# An antibody Fv against the KH domain of ribosomal protein uS3

The target was the type-2 KH domain of uS3, a protein of the small ribosomal subunit of *Methanothermobacter thermautotrophicus*. The site spanned helices, loops and part of a strand, mixing charged side chains with exposed backbone and nonpolar patches.

Target sequence: IDEYLEKELERAGYGGMDVQVTPMGTMVVVYAERPGMVIGRGGKTVRAITQKLKNKFDLENPQVEVKEVD

Starting Fv: VH: EVQLVESGGGLVQPGRSLRLSCTASGFTFSDYYYSWVRQAPGKGLEWVAEIESLTEGIHTEYAESVKGRFTISRDDSKSIVYLQMNSLRTEDTALYYCTRIDSAIDRRTYIVYYYMDVWGKGTTVTVSS VL: DIQMTQSPSSVSASVGDRVTITCRASQSVGKKVNWYQQKPGKAPKLLIYAASSLYSGVPSRFSGSGSGTDFTLTISSLQPEDFASYFCQQTYSDAITFGGGTKVEME

A model of the two together, with the target as the first chain:
Amino acid sequence: IDEYLEKELERAGYGGMDVQVTPMGTMVVVYAERPGMVIGRGGKTVRAITQKLKNKFDLENPQVEVKEVD
Amino acid sequence: EVQLVESGGGLVQPGRSLRLSCTASGFTFSDYYYSWVRQAPGKGLEWVAEIESLTEGIHTEYAESVKGRFTISRDDSKSIVYLQMNSLRTEDTALYYCTRIDSAIDRRTYIVYYYMDVWGKGTTVTVSS
Amino acid sequence: DIQMTQSPSSVSASVGDRVTITCRASQSVGKKVNWYQQKPGKAPKLLIYAASSLYSGVPSRFSGSGSGTDFTLTISSLQPEDFASYFCQQTYSDAITFGGGTKVEME
């Protein structure tokens, strides 16, 4: 997951990720220098990333949260 | 120097096609989104199209007036944005600007704001019989 | 589409005047409004983003305010280089729209 995100989000200043598995699903927190470029207008980019994580890594109910790197 | 330079404008007859190019320099091209904005002679600004990302189903949006006729694309290896304009009409006559889109996040609300911080000088498209 | 109605369409002013330009959105756009300046024969330049945030390098005499549907650009003391056209822009919807513009010209 981390290697995939690093490659895909290099242009957004990828700063790592944190994964939290809960009974309701998998929470993936993505850190980026430019979180708007991870999210996209109307959230289109982050929804695409979420779907890719579900399909590529077989995650159950993945959710992506984007935070800015300090 | 941060710069966008448009090219490919010209005089064409209705129904014909043109491809505009926008060459970026002085910054990391892949870090940004891009758009085309046009301005008819003596008129205001009209957004035409936007391209967000190269990967994961490149997200594009179009003004209703150009949807189905225009296609925005980007080649990150060359640092170029394109606008393919098909089935041109006289009302497409304008100066076409390429713009760079940046973003800022409100750290308190986490709302993201997008804005066009760099503009080229534009390239003129004239559609006339 | 969200309509952005700018007023006035033009204003005559003198150096040193306070100039206020308004922009009204046809529906709430939150704070997703930007302001641009355009001088004749030149490309637009960004002044204000997120309704009130001053873009880097823009003089502090420019300020923006508003939220929801009503937005204002203010030039606190007009300078000779400020005679230009000004445009608001909403980025709330997928279809970005600009206001019709306001021309600030010398009295």

All structures and binding outcomes here were predicted computationally, and none came from an assay. Binder residues are marked HC (heavy chain) or LC (light chain), with sequential numbering along each chain in place of an antibody scheme. Each mutant was made from, and compared with, the best design so far, called the baseline.

## The surface around target Arg34 and Met37

HC Tyr32Asp replaced a CDR-H1 ring that rested against target Arg34. Incorporating it was predicted to reduce affinity. The mutant could not be placed reliably on the target, leaving the cause uncertain.

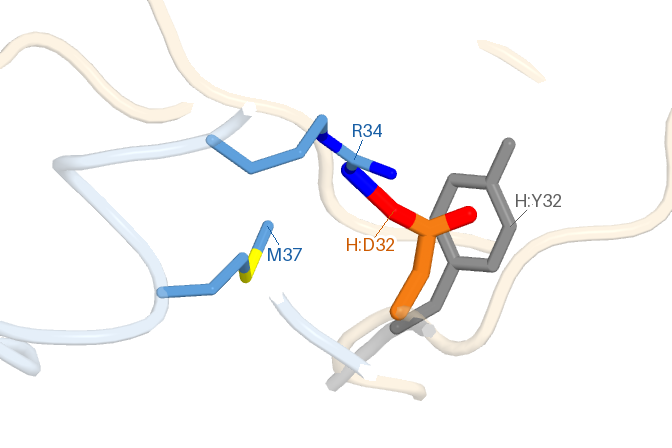
HC Tyr32Asp beside target Arg34 and Met37, with the old side chain gray, the new one orange and target residues blue. Only one of the repeated predictions is pictured each time, with dashes for its possible hydrogen bonds; the discussion ignores those that don't recur across predictions.

HC Ser103Glu lengthened a CDR-H3 residue that grazed target Gly36 and Met37. For predicted binding, the mutation was detrimental. No dependable model of the complex emerged to explain why.

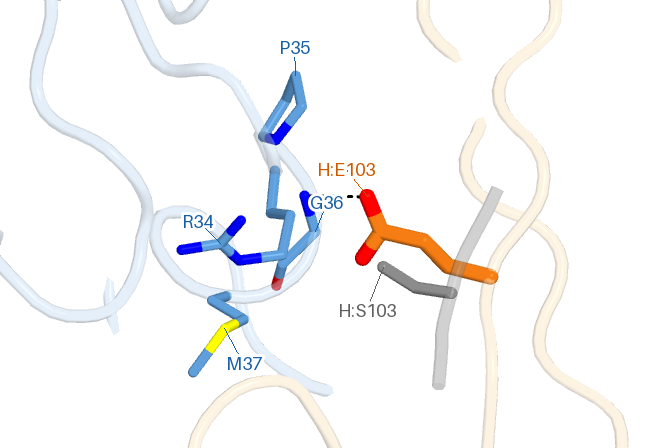
HC Ser103Glu with target Arg34, Pro35, Gly36 and Met37.

HC Asp31Arg/Tyr33Phe altered CDR-H1, where the aspartate's backbone hydrogen-bonded to target Arg34, and the tyrosine lay against target Met37 and Gly40 while bonding to the Met37 backbone. The pair seemed to enhance modelled affinity and became the baseline. HC Arg31 kept the backbone bond and reached target Arg11. HC Phe33 kept the packing without the hydrogen bond, suggesting a dispensable hydroxyl, although neither mutation was tested alone.

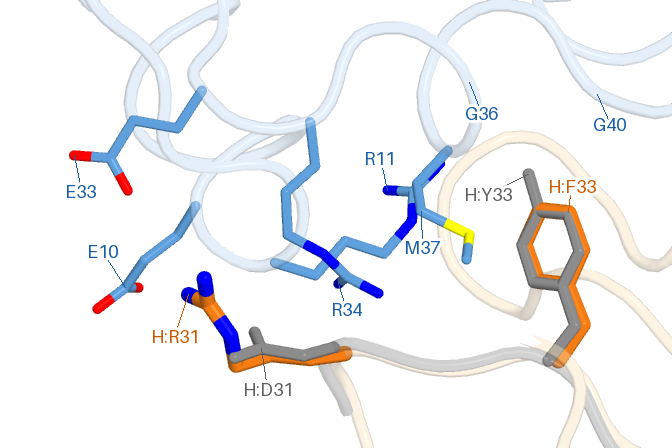
HC Asp31Arg/Tyr33Phe with target Arg11, Glu33, Arg34, Met37 and Gly40.

## CDR-H3 and the target strand

HC Ile101Val shortened a side chain in marginal contact with target Met37. Computed binding went down against the baseline. The valine brushed target Met37 and Arg41, while the backbones of LC Thr91, Ser93 and Asp94 lost their hydrogen bonds to Arg41. The isoleucine may have supported that arrangement indirectly.

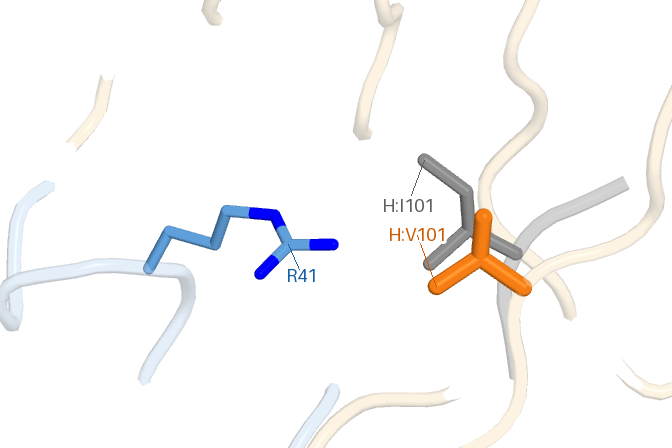
HC Ile101Val near target Arg41.

HC Ile105Val trimmed a residue packed against target Pro35. Applied to the baseline, it was neutral in the prediction and was not kept. Valine still met the proline, so the extra methyl group apparently contributed little.

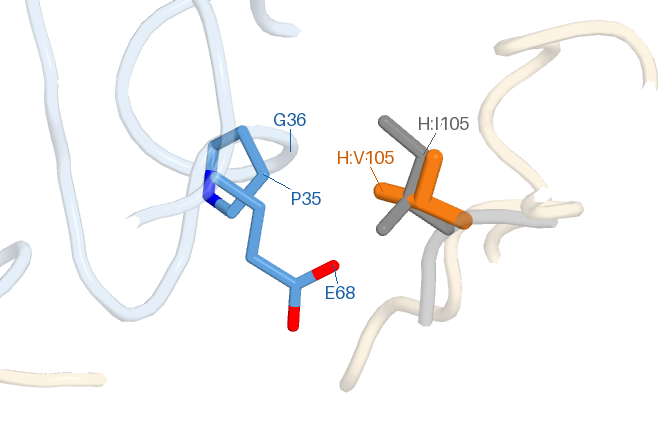
HC Ile105Val with target Pro35, Gly36 and Glu68.

HC Arg107Met removed a charge paired with target Glu68. This variant's expected affinity decreased relative to the baseline. Methionine only skimmed the glutamate, but whether the cost lay in losing the salt bridge or in accommodating methionine was unclear.

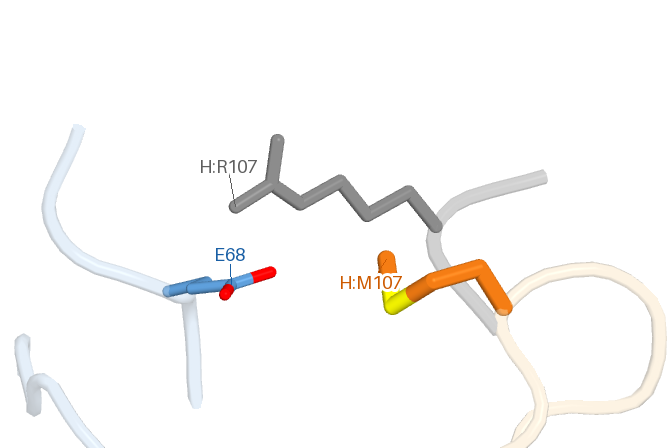
HC Arg107Met opposite target Glu68.

HC Ser103Glu/Ile105Phe changed both the serine bordering target Gly36 and Met37 and the isoleucine on target Pro35. Incorporating both was predicted to boost affinity, and they were carried forward. HC Glu103 lay against target Arg34 and Gly36 and hydrogen-bonded to the Gly36 and Met37 backbone, while HC Phe105 covered target Pro35 and Glu68. A carboxylate suits the free amide groups at the start of a helix. Since the glutamate alone had fared worse, the ring may have helped seat it, though phenylalanine was never tested separately.

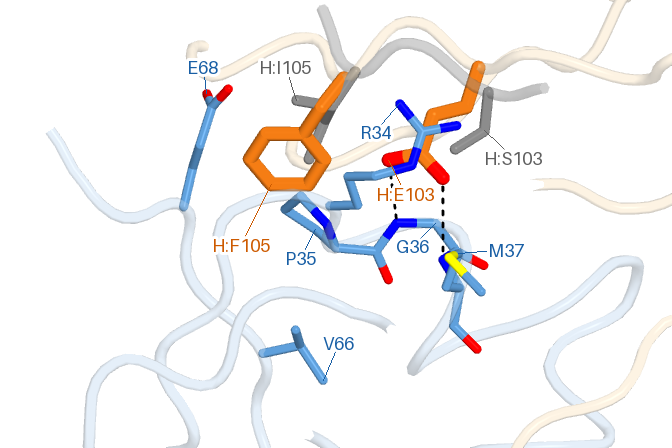
HC Ser103Glu/Ile105Phe with target Arg34, Pro35, Gly36, Met37 and Glu68.

## Both chains at target Arg41

HC Glu52Trp replaced a CDR-H2 acid that formed a salt bridge with target Arg41, packed against it and bonded to its backbone. For modelled binding, this was detrimental. Tryptophan made only glancing contact with target Arg41 and Thr45, probably because a bulky neutral ring could not reproduce those polar interactions.

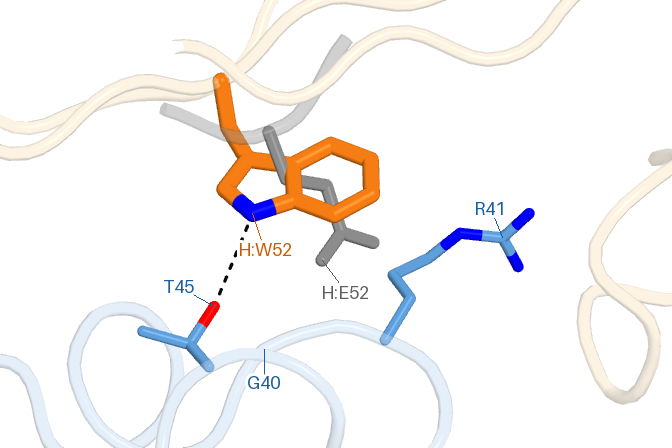
HC Glu52Trp with target Gly40, Arg41 and Thr45.

LC Ile96Ser changed a CDR-L3 side chain that flanked the same arginine. It appeared to diminish predicted affinity greatly. Serine held no lasting contact, HC Glu50 stopped packing against target Arg41, and HC Glu52 lost its bond to that residue's backbone. The isoleucine's nonpolar bulk likely held the arginine in position for these partners.

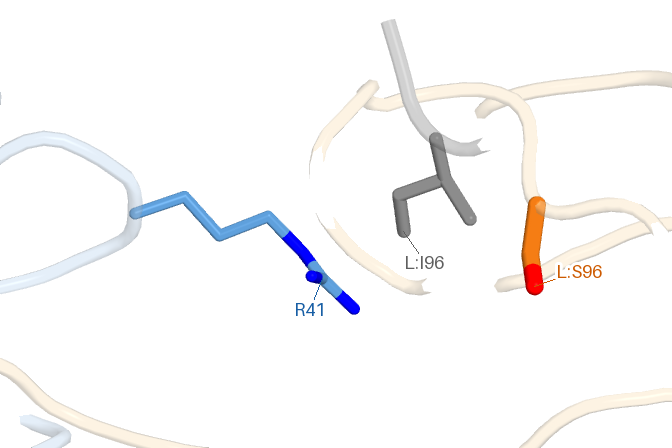
LC Ile96Ser beside target Arg41.

## CDR-H1 and CDR-H3 at target Arg34

HC Arg31Tyr/Glu103Asp altered residues on either side of target Arg34. The binder's arginine by now paired with target Glu33 and bonded to the target Arg11 backbone, while its glutamate bonded to the backbone of target Gly36 and Met37. Computed binding fell far below the baseline. HC Tyr31 leaned on target Arg11 with no bridge to Glu33, and HC Asp103 gained a salt bridge to target Arg34 but lost the backbone bonds. Aspartate may have been too short, although either mutation could have been responsible.

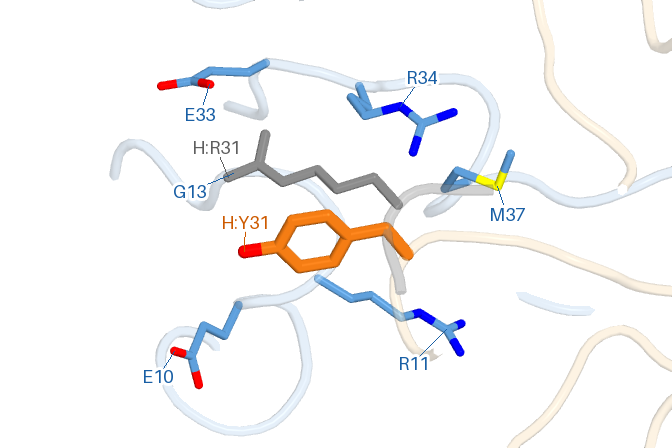
HC Arg31Tyr with target Arg11, Glu33 and Arg34.

HC Arg31Glu/Glu103Gln reversed the charge facing target Glu33 and neutralized the one facing the helix backbone. Applied to the baseline, the pair disfavored predicted binding. HC Glu31 paired with target Arg34 instead, and HC Gln103 kept the bond to target Gly36 but not to Met37. In both double mutants, a new bridge to Arg34 apparently failed to repay what was lost.

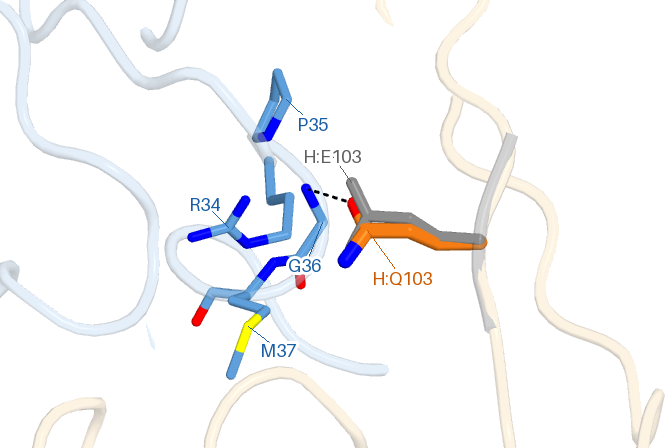
HC Glu103Gln with target Arg34, Pro35, Gly36 and Met37.

## Around target Ile39 and Gly40

HC Tyr110Gly removed a CDR-H3 ring that lightly touched target Val66 and Lys67. The variant's modelled affinity increased, making it the baseline. Glycine merely brushed target Ile39, so direct contacts did not explain the gain, and an easier loop conformation was only one possibility.

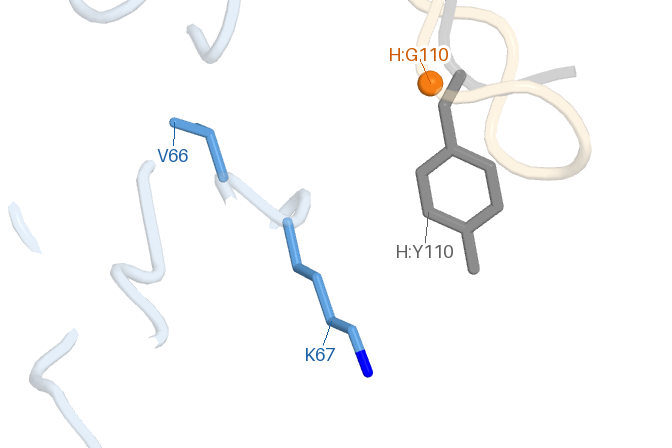
HC Tyr110Gly near target Val66 and Lys67.

HC Glu50Asp/Tyr114Ser shortened a CDR-H2 acid paired with target Arg41 and removed a CDR-H3 ring that covered target Gly36, Gly40 and Arg41 while bonding to the glycines' backbone. Incorporating the pair was predicted to reduce affinity sharply. HC Asp50 kept the salt bridge without the packing, and HC Ser114 scarcely reached target Arg41. Poorer enclosure of this target loop was the likely cause, with each mutation's share unresolved.

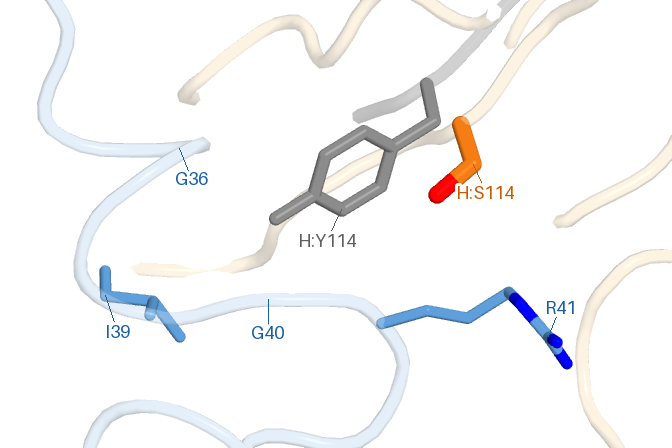
HC Tyr114Ser with target Gly36, Ile39, Gly40 and Arg41.

## CDR-H2 and the target helices

HC His59Lys replaced a ring lying against target Lys44 and Thr45. For computed binding, it was detrimental. The new lysine still touched target Lys44 but left Thr45, and the neighboring positive charges probably repelled each other.

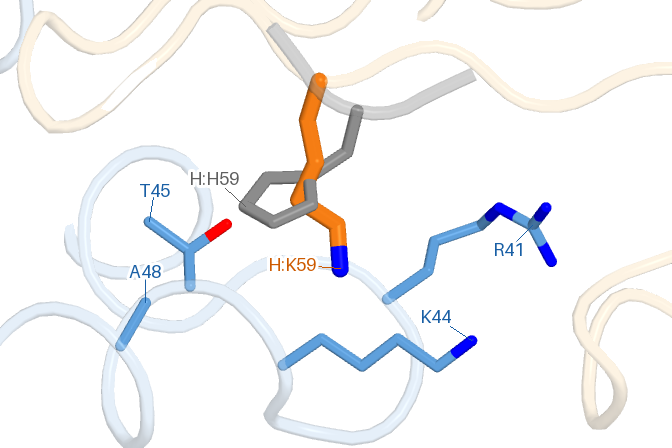
HC His59Lys with target Arg41, Lys44, Thr45 and Ala48.

HC Gly57Ile added a side chain at a position with no persistent target contact. Predicted binding went up, and the mutant became the baseline. Isoleucine nestled against target Glu8, Ala48 and Ile49, and its backbone bonded to Glu8. Nearby, HC Leu54 gained contacts with target Glu8 and Arg11. Covering a partly nonpolar patch between helices plausibly settled the loop.

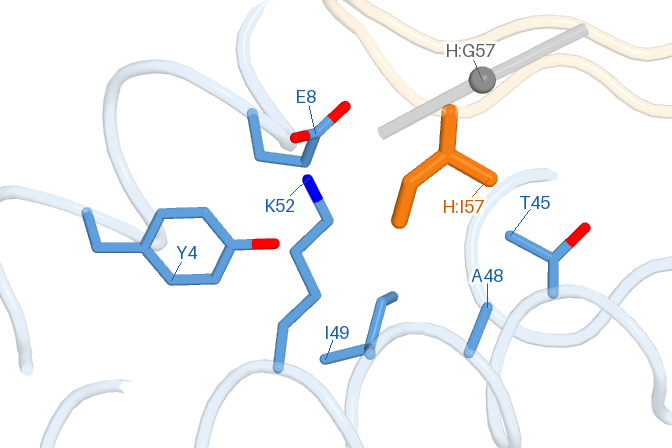
HC Gly57Ile with target Tyr4, Glu8, Ala48 and Ile49.

## The edge at target Glu68 and Asp70

HC Arg107Ser removed an arginine that now formed salt bridges with target Glu68 and Asp70. Applied to the baseline, it was computed to be binding-neutral and was not kept. Serine had no stable target contact, while HC Phe105 gained one with target Ile39. The bridges thus seemed dispensable here, and methionine's earlier penalty may have reflected its own side chain or the different baseline.

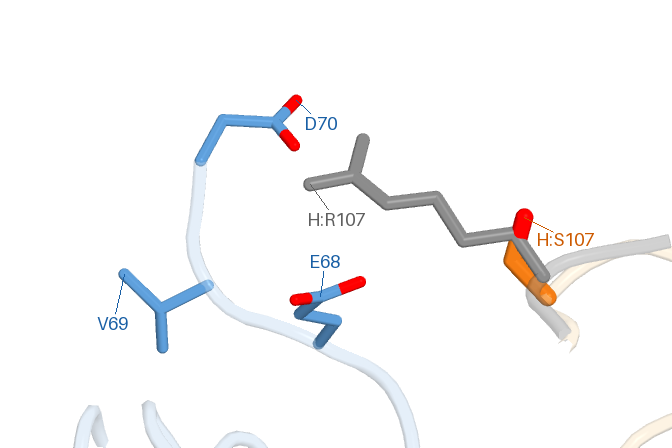
HC Arg107Ser with target Glu68, Val69 and Asp70.

## The interface as a whole

The best design carried HC Asp31Arg/Tyr33Phe/Gly57Ile/Ser103Glu/Ile105Phe/Tyr110Gly and an unchanged LC. Its predicted binding was far better than that of the starting Fv, and its interface was modelled with confidence.

Final Fv: VH: EVQLVESGGGLVQPGRSLRLSCTASGFTFSRYFYSWVRQAPGKGLEWVAEIESLTEIIHTEYAESVKGRFTISRDDSKSIVYLQMNSLRTEDTALYYCTRIDEAFDRRTGIVYYYMDVWGKGTTVTVSS VL: DIQMTQSPSSVSASVGDRVTITCRASQSVGKKVNWYQQKPGKAPKLLIYAASSLYSGVPSRFSGSGSGTDFTLTISSLQPEDFASYFCQQTYSDAITFGGGTKVEME

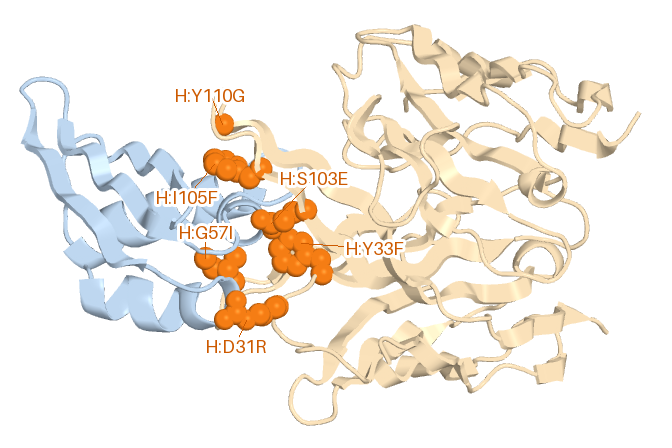
The final complex, with the target pale blue, the binder pale orange and side chains that differ from the start as orange spheres.

The predictions favored enclosing target Arg41 with glutamates at HC 50 and 52, tyrosine at HC 114, isoleucine at LC 96 and the CDR-L3 backbone, perhaps supported by HC Ile101. Along target Glu33 to Met37, they favored HC Arg31 together with Phe33, and HC Glu103 together with Phe105. They also preferred a branched hydrophobic residue at HC 57 and glycine over tyrosine at HC 110, while HC 107 tolerated serine.

They disfavored shrinking the side chains around target Arg41, and argued against tryptophan at HC 52, lysine at HC 59, aspartate at HC 32, methionine at HC 107 and introducing HC Glu103 on its own. Overall, they favored close packing and hydrogen bonds to the target's backbone more consistently than they favored salt bridges alone.